Side-chain swaps in a nanobody against an AcrR family regulator

The target, an AcrR family transcriptional regulator from Micrococcaceae: MNKPPSEAVRTAAEGQDFETTDLASRRKSSRGRLDLGLILRTGAELIEDESIHQLSMRNLAARLGVQAMSLYRYVPSRDVLIDGIVELVLEDLESNPEVHKEATEGWESFVRRLSHGFRKVAQEHPQVFPVIATRPPEAPWIRPPMRSLTWINRFLQALRESGFSEEATVRAYRAYSSFLLGHLLLELAGADVDISDVGPESGSCGAHDDARGSDLSEYPFIEELEPKLRENHAGEEFERALDRTISYIAQLKDA

The starting nanobody: QVQLQESGGGLVQSGGSLRLSCAASRNDVFFSNMGWYRQAPGNQRELVASINFFGIANYVDSVKGRFTISRDIAENTVYLQMNSLNPEDTAVYYCKGNLFSLGGNTDYWGKGTQVTVSS

The two are predicted to dock like this:
């Protein structure tokens, strides 16, 4: 089984074609050559294989076959380790051809491409993405906070250069980021992926029997709608919610 | 200093294949992302494919299913397997690497290799 920790593409795609790359990296690492790239990759793999809660300097060192003291030369703390992993994963947006597509299509096209780029990151890194979505950034006064100042700035620029006022641009950012991060977190919670370590309190996932088992009689509308509530339309729901968010942002420009 | 060097370009018939390679001059530095860009005469340089250090690849629509990017992280080398080539693929192909550090990143570019697809 191709088990790099990501579920969709990694479970399906990485088994055969990527084995040589993984082995080469492991062979180099097992010779005791420690570097920042190996540390961050192994940390991300540990998060994807187990959970963010299992990421510690001790557990990482054990997985690398080194003493924990050896890691501190490269990353002085768990927080810096997590920040480095987040930065690496977010670089996928800069590598995504859809996000870099030169276009005369304006702000709406940019927002759609960015949204699909973020969704791809969430799908490829389902255990790291919640960390990206919830981890306090260096600029915590930005509401809602996001880890990538680069992408926040590009979003703001796209709208300002399209004629949005300062107030409309900020309101658009707040609506967009709340939609994007919240929707993607909930999409991951509804998938077959176990994301029980999302934040301190987990949302219920479908890995258990029904909530409190067989006693939905106190909740007659949940019981009535249960067959529809079980349906999984994640991709279509994302696109519909994105369309509504873009429509709202367009209304802000006119206001 | 680190340098990126492309190889494997050349002249090929439509429908043919080529494999591009790009090797860094050092393997003791960390590239977080590596990729291939192309530029035809009179056009802007465009991203073709990229691969991160987790092995996750991205492709522009025009090459999906025909091109495959891969990398050897230990050797700081990235490859582009180009199948079913057509004349629109004719361009100078450039390797790009993003040298990662905790305080910032630096982009490095190769000098380019010509790919010519004849009809």
């Amino acid at each position: 089984m191709n088990k790099p920790p990501s579920e969709a593409v990694r479970t399906a795609a990485e088994g055969q074609d990527f084995e040589t790359t993984d082995l080469a990296s492991r062979r180099k690492s097992s010779r005791g050559r420690l570097d920042l790239g190996l540390i961050l990759r192994t940390g991300a793999e540990l998060i994807e294989d187990e959970s963010i809660h299992q990421l510690s300097m001790r557990n990482l060192a054990a997985r690398l076959g080194v003493q924990a003291m050896s890691l501190y030369r490269y990353v002085p703390s768990r927080d810096v380790l997590i920040d480095g992993i987040v930065e690496l994963v977010l670089e996928d947006l800069e590598s995504n051809p859809e996000v870099h597509k030169e276009a005369t299509e304006g702000w709406e096209s940019f927002v759609r491409r960015l949204s699909h780029g973020f969704r791809k990151v969430a799908q490829e890194h389902p255990q790291v993405f919640p960390v990206i979505a919830t981890r306090p950034p260096e600029a915590p006064w930005i509401r809602p906070p996001m880890r990538s100042l680069t992408w926040i700035n590009r979003f703001l620029q796209a709208l300002r250069e399209s004629g949005f006022s300062e107030e409309a641009t900020v309101r658009a950012y707040r609506a967009y980021s709340s939609f994007l991060l919240g929707h993607l977190l909930l999409e991951l919670a509804g998938a077959d992926v176990d994301i029980s370590d999302v934040g301190p309190e987990s949302g219920s996932c479908g890995a258990h029997d029904d909530a409190r088992g067989s006693d939905l009689s106190e909740y007659p509308f949940i019981e009535e709608l249960e067959p529809k509530l079980r349906e999984n339309h994640a991709g279509e729901e994302f696109e519909r919610a994105l369309d509504r968010t873009i429509s709202y942002i367009a209304q802000l420009k006119d206001a | 200093q680190v340098q990126l060097q492309e190889s494997g370009g050349g002249l090929v018939q439509s429908g043919g294949s080529l494999r591009l390679s790009c090797a860094a001059s050092r393997n003791d530095v960390f590239f977080s992302n590596m990729g291939w860009y192309r530029q035809a005469p009179g056009n802007q340089r465009e991203l073709v494919a990229s691969i991160n250090f987790f092995g996750i690849a991205n492709y522009v629509d025009s090459v999906k299913g025909r091109f495959t990017i891969s990398r050897d992280i230990a050797e700081n080398t990235v490859y582009l397997q180009m199948n079913s080539l057509n004349p629109e693929d004719t361009a100078v192909y450039y390797c790009k690497g993003n040298l990662f550090s905790l305080g910032g990143n630096t982009d490095y570019w190769g000098k380019g290799t010509q790919v010519t697809v004849s009809s």

The site is mostly helical. Binder residues Phe30 (CDR1), Phe53 and Phe54 (CDR2), and Phe100 and Leu102 (CDR3) cover a hydrophobic patch around target Leu36, Gly37, Leu40 and Leu88. Beside it lie the target's acidic Glu91, Asp92 and Glu124.

Numbering runs sequentially along each chain, without an antibody scheme. All structures and binding outcomes here are computed predictions, not measurements. Each variant is compared with the baseline, the best design so far.

1. Q: Does N33K favour binding or disfavour it? A: It is predicted to disfavour it. Asn33 in CDR1 hydrogen-bonds to target Ser95, and with lysine the complex cannot be modelled reliably. The longer, charged side chain may not fit where the short amide does.

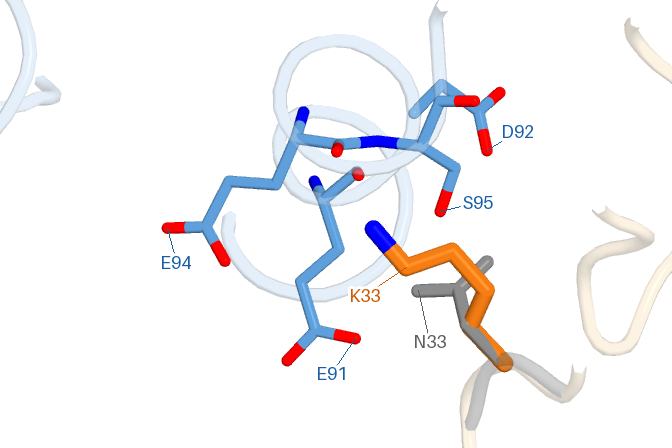
N33K overlaid on the baseline pose, with the old side chain gray, the new one orange, and target Glu91, Asp92 and Ser95 blue. Each close-up shows one of several predicted models, with close polar atoms joined by dashes; the description keeps to bonds found in a majority of the models.

2. Q: Would dropping N52T from the panel mean missing a better binder? A: Yes, keep it; it is predicted to bind better. Threonine preserves this CDR2 position's hydrogen bond to target Asp92 and also packs against that residue, which may explain the gain. The pose shifts, and binder Asn58 loses contact with target Asn96. N52T joins the baseline.

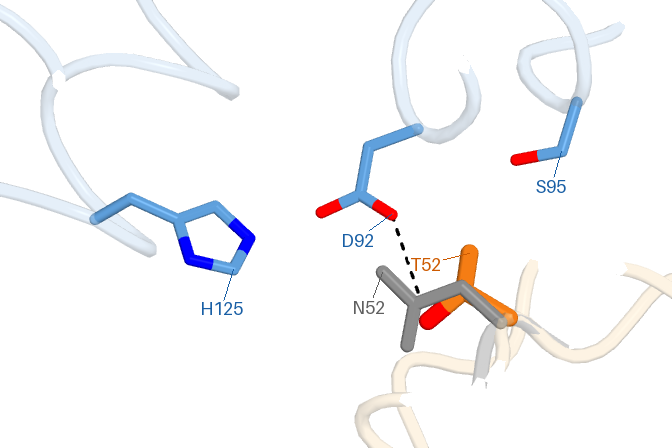
N52T beside target Asp92, Ser95 and His125.

3. Q: Does the I56K variant bind more tightly or more loosely than the baseline? A: More tightly, in the model. Ile56 in CDR2 rests against target Glu124, whereas lysine forms a salt bridge with it, apparently outweighing the like charge of nearby target Lys120. As the pose adjusts, binder Phe53 gains contact with target Leu40 and a backbone hydrogen bond to Arg41, while binder Phe100 trades target Glu91 for Gly84. The baseline is now N52T/I56K.

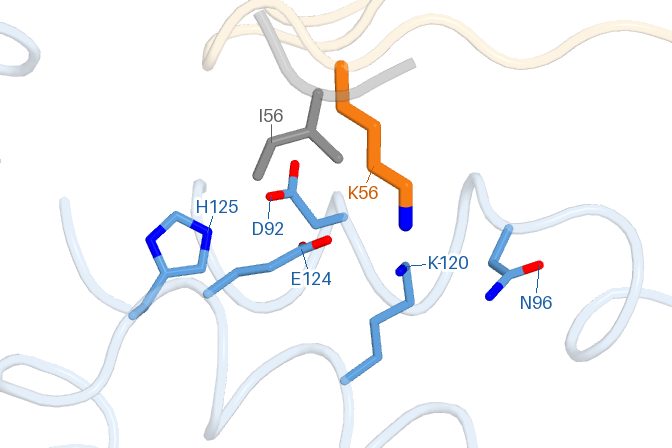
I56K beside target Lys120 and Glu124.

4. Q: Does F30W favour binding or disfavour it? A: It strongly disfavours predicted binding. Phe30 in CDR1 lies against target Leu36, Gly37 and Leu88, and tryptophan yields no dependable pose. Its double ring may be too bulky so near the target's helix.

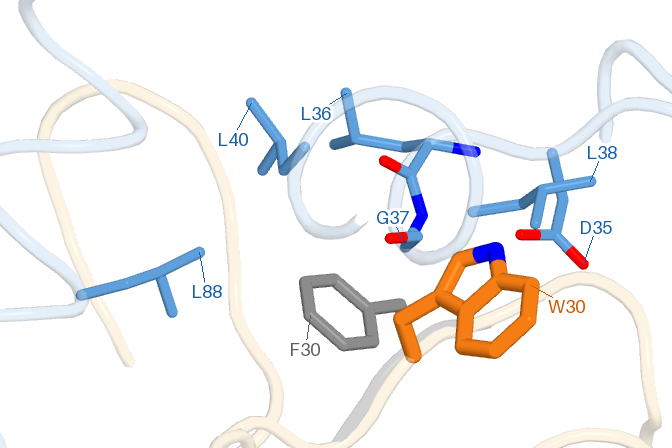
F30W on the baseline pose, near target Leu36, Gly37 and Leu88.

5. Q: Would I miss a better binder by dropping F100T? A: No, drop it; predicted binding falls sharply. Phe100 in CDR3 spans target Leu36, Leu40, Gly84, Glu87 and Leu88. Small, polar threonine probably cannot cover that surface, and no convincing complex emerges.

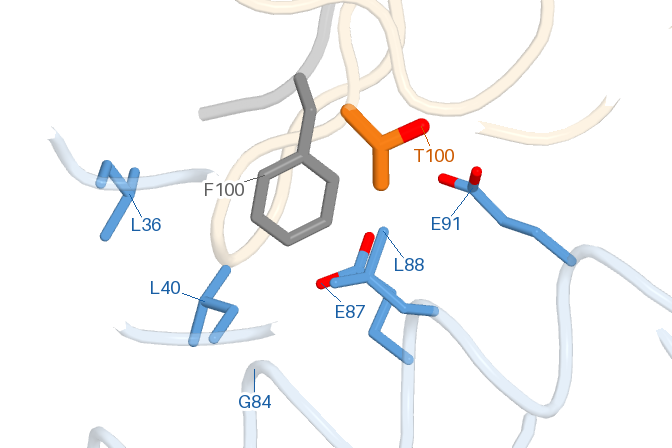
F100T on the baseline pose, near target Leu36, Leu40, Glu87 and Leu88.

6. Q: Does N27T make binding tighter or looser? A: Looser, by prediction. Asparagine and threonine at this CDR1 position both only graze target Arg33. The pose moves and binder Lys56 gains packing against target Glu124, but these contacts do not explain the decline.

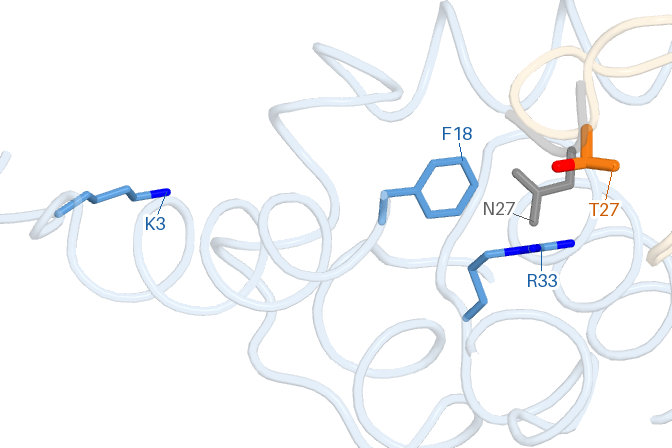
N27T with target Lys3, Phe18 and Arg33.

7. Q: Is S50D favourable for binding or unfavourable? A: Very unfavourable, in the model. Ser50 in CDR2 now only brushes target Ser95, as does aspartate. However, the binder shifts, and its Phe53 loses target Leu40 and the backbone hydrogen bond to Arg41. An extra negative charge may be unwelcome near this acidic face.

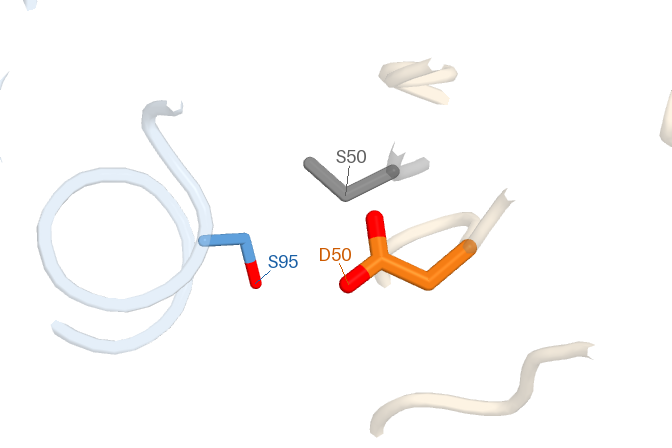
S50D beside target Ser95.

8. Q: If F100L leaves the panel, do we lose a better binder? A: No; it is expected to bind far worse. Leucine keeps target Leu36 and Leu40 but gives up Gly84, Glu87 and Leu88, and binder Phe30 slips off target Leu36 and Leu88. Together with F100T, this suggests that the position needs the ring's reach as well as its hydrophobicity.

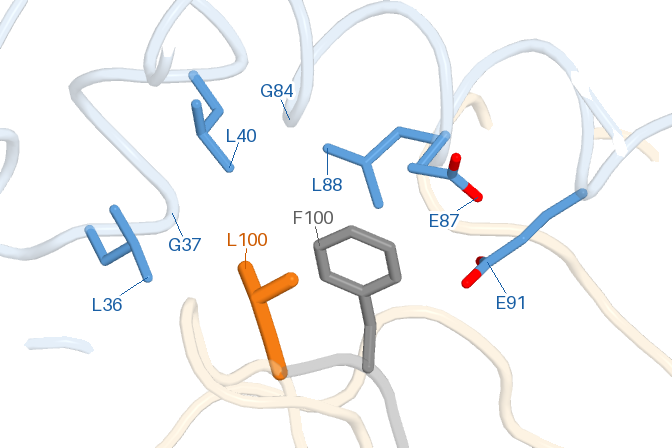
F100L among target Leu36, Leu40, Gly84, Glu87 and Leu88.

9. Q: Does the N58D variant hold the target more tightly or more loosely? A: More loosely, as computed. Aspartate keeps this CDR2 position's contact with target Pro97 and adds a salt bridge to Lys120. The shifted pose gains some packing on target Glu91 and Glu124, but binder Phe53 loses target Leu40 and its hydrogen bond to Arg41, and binder Phe100 loses target Gly84. The new salt bridge seems not to repay those losses.

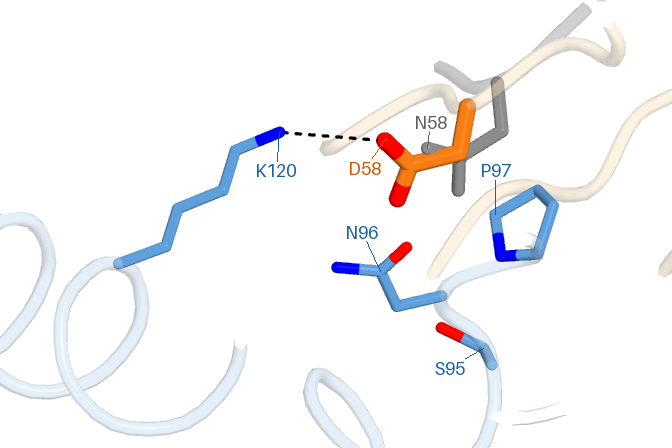
N58D beside target Pro97 and Lys120.

10. Q: Does F54V help binding or hinder it? A: It hinders predicted binding severely. Phe54 in CDR2 nestles among target Ala44, Leu88, Val89 and His125. With valine the binder has no reliable placement, plausibly because the short side chain leaves that pocket unfilled.

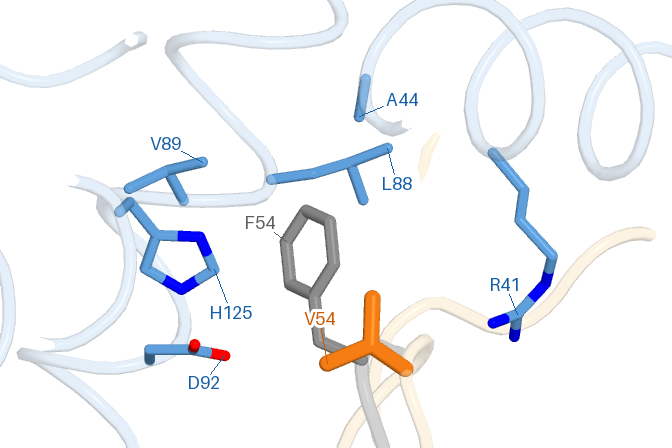
F54V on the baseline pose, near target Ala44, Leu88, Val89 and His125.

11. Q: Would skipping F30I mean missing a better binder? A: No; modelled binding is much weaker. Isoleucine retains target Leu36 and Gly37 but not Leu88. Binder Ser32 and Lys56 gain packing as the pose moves, yet binder Phe53 loses target Leu40 and its hydrogen bond to Arg41, and binder Phe100 loses target Leu36. The cost may lie in unsettling these other rings.

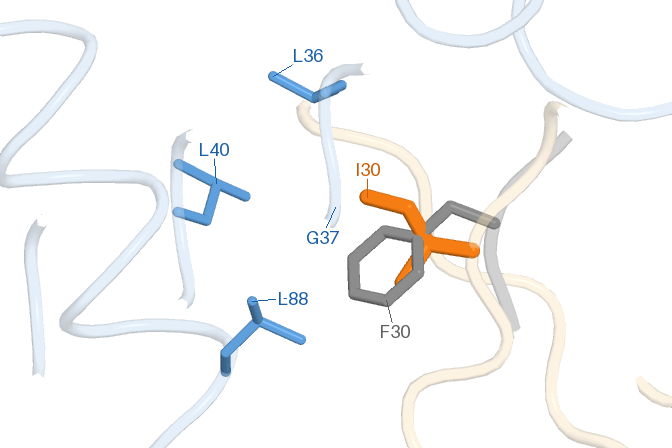
F30I beside target Leu36, Gly37 and Leu88.

12. Q: Is binding tighter or looser with S32W? A: Far looser, the prediction says. Ser32 in CDR1 hydrogen-bonds to target Glu91. Tryptophan removes the hydroxyl and probably crowds the interface, and the model settles on no trustworthy arrangement.

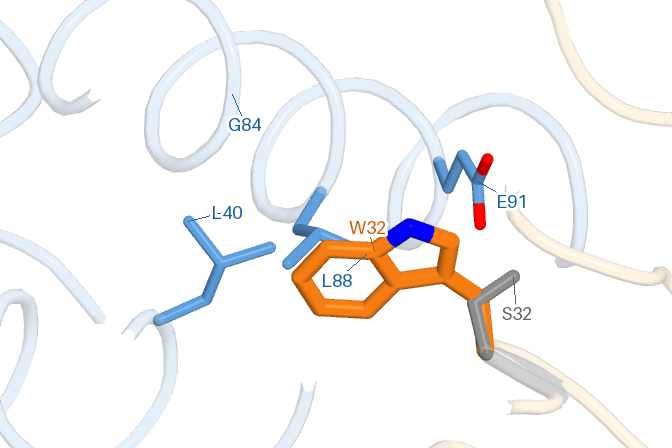
S32W on the baseline pose, near target Leu40, Leu88 and Glu91.

13. Q: Does F53E favour binding or disfavour it? A: It is predicted to disfavour it heavily. Phe53 in CDR2 presses against target Leu40, Arg41 and Leu88. Glutamate could in principle pair with the arginine, but no credible complex results. Burying a charge beside the leucines is likely too costly.

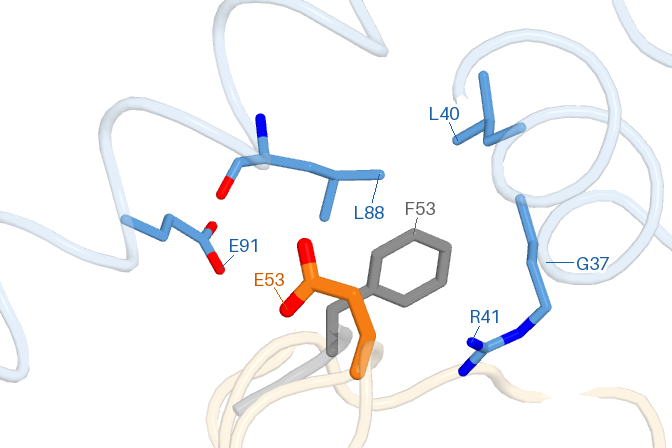
F53E on the baseline pose, near target Leu40, Arg41 and Leu88.

14. Q: Would dropping F54W cost us a better binder? A: No; predicted binding declines. Tryptophan keeps phenylalanine's pocket contacts and adds packing on target Arg41 and a hydrogen bond to Asp92. Binder Lys56 and Phe100 gain packing too, but binder Phe53 loses target Leu40 and its hydrogen bond to Arg41. The larger ring may fit at its neighbour's expense.

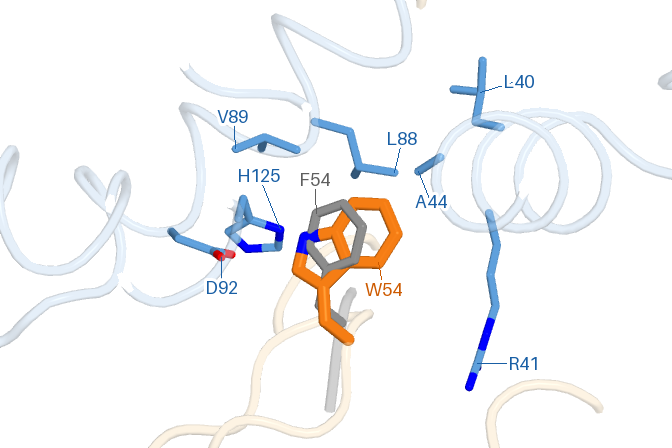
F54W among target Arg41, Ala44, Val89, Asp92 and His125.

15. Q: Does the F53Y variant bind more tightly or more loosely than the baseline? A: Much more loosely, in the model. Tyrosine contacts target Gly37, Arg41 and Leu88 and hydrogen-bonds to the Gly37 backbone, but the Leu40 contact and the hydrogen bond to Arg41 disappear. As with glutamate, a polar group seems ill suited here.

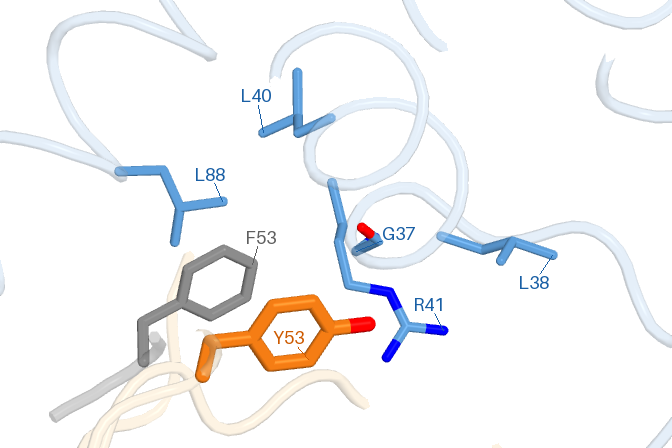
F53Y beside target Gly37, Leu40, Arg41 and Leu88.

16. Q: Does F30P favour binding or disfavour it? A: It is predicted to favour it. Proline keeps target Leu36 and Gly37 and lets go of Leu88, while the shifted pose costs binder Asn105 its hydrogen bond to target Glu91. Contacts alone do not explain the gain, since isoleucine touches the same residues. Proline's rigid backbone may hold CDR1 in a suitable shape. F30P joins the baseline.

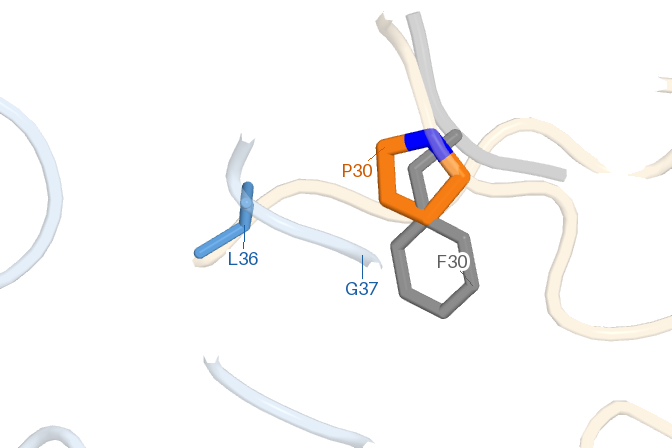
F30P beside target Leu36 and Gly37, with the earlier binder overlaid on the variant's pose.

17. Q: Would leaving out L102Y mean missing a better binder? A: No; predicted binding drops steeply. Leu102 in CDR3 tucks against target Leu36, Val75 and Val80, and tyrosine leaves the pose uncertain. A larger ring with a polar tip probably suits this aliphatic corner poorly.

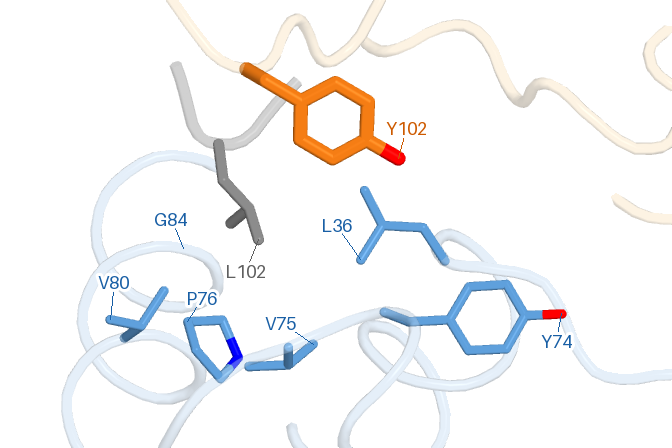
L102Y on the baseline pose, near target Leu36, Val75 and Val80.

The best design is F30P/N52T/I56K, with a confidently modelled interface and far better predicted binding than the start: QVQLQESGGGLVQSGGSLRLSCAASRNDVPFSNMGWYRQAPGNQRELVASITFFGKANYVDSVKGRFTISRDIAENTVYLQMNSLNPEDTAVYYCKGNLFSLGGNTDYWGKGTQVTVSS

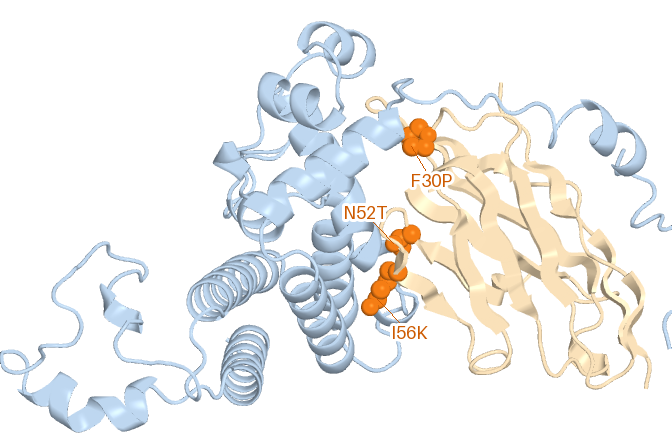
The final complex, with the target pale blue, the binder pale orange, and the F30P/N52T/I56K side chains as orange spheres.

So what does this target want? The predictions favour a hydrophobic core on the binder: Phe53 against target Leu40, Arg41 and Leu88; Phe54 in the pocket by target Ala44 and Val89; Phe100 across target Leu40, Gly84, Glu87 and Leu88; and Leu102 against target Leu36, Val75 and Val80. Around that core, they favour compact, rigid proline at 30, threonine at 52 to bond and pack with target Asp92, and lysine at 56 to pair with target Glu124.

They disfavour resizing the core side chains or making them polar, placing larger residues at binder positions 32 and 33, and adding acids at 50 or 58. A new hydrogen bond or salt bridge is no guarantee: every variant modelled with binder Phe53's position out of contact with target Leu40, once that contact has formed, is predicted to bind worse, whatever it gains elsewhere.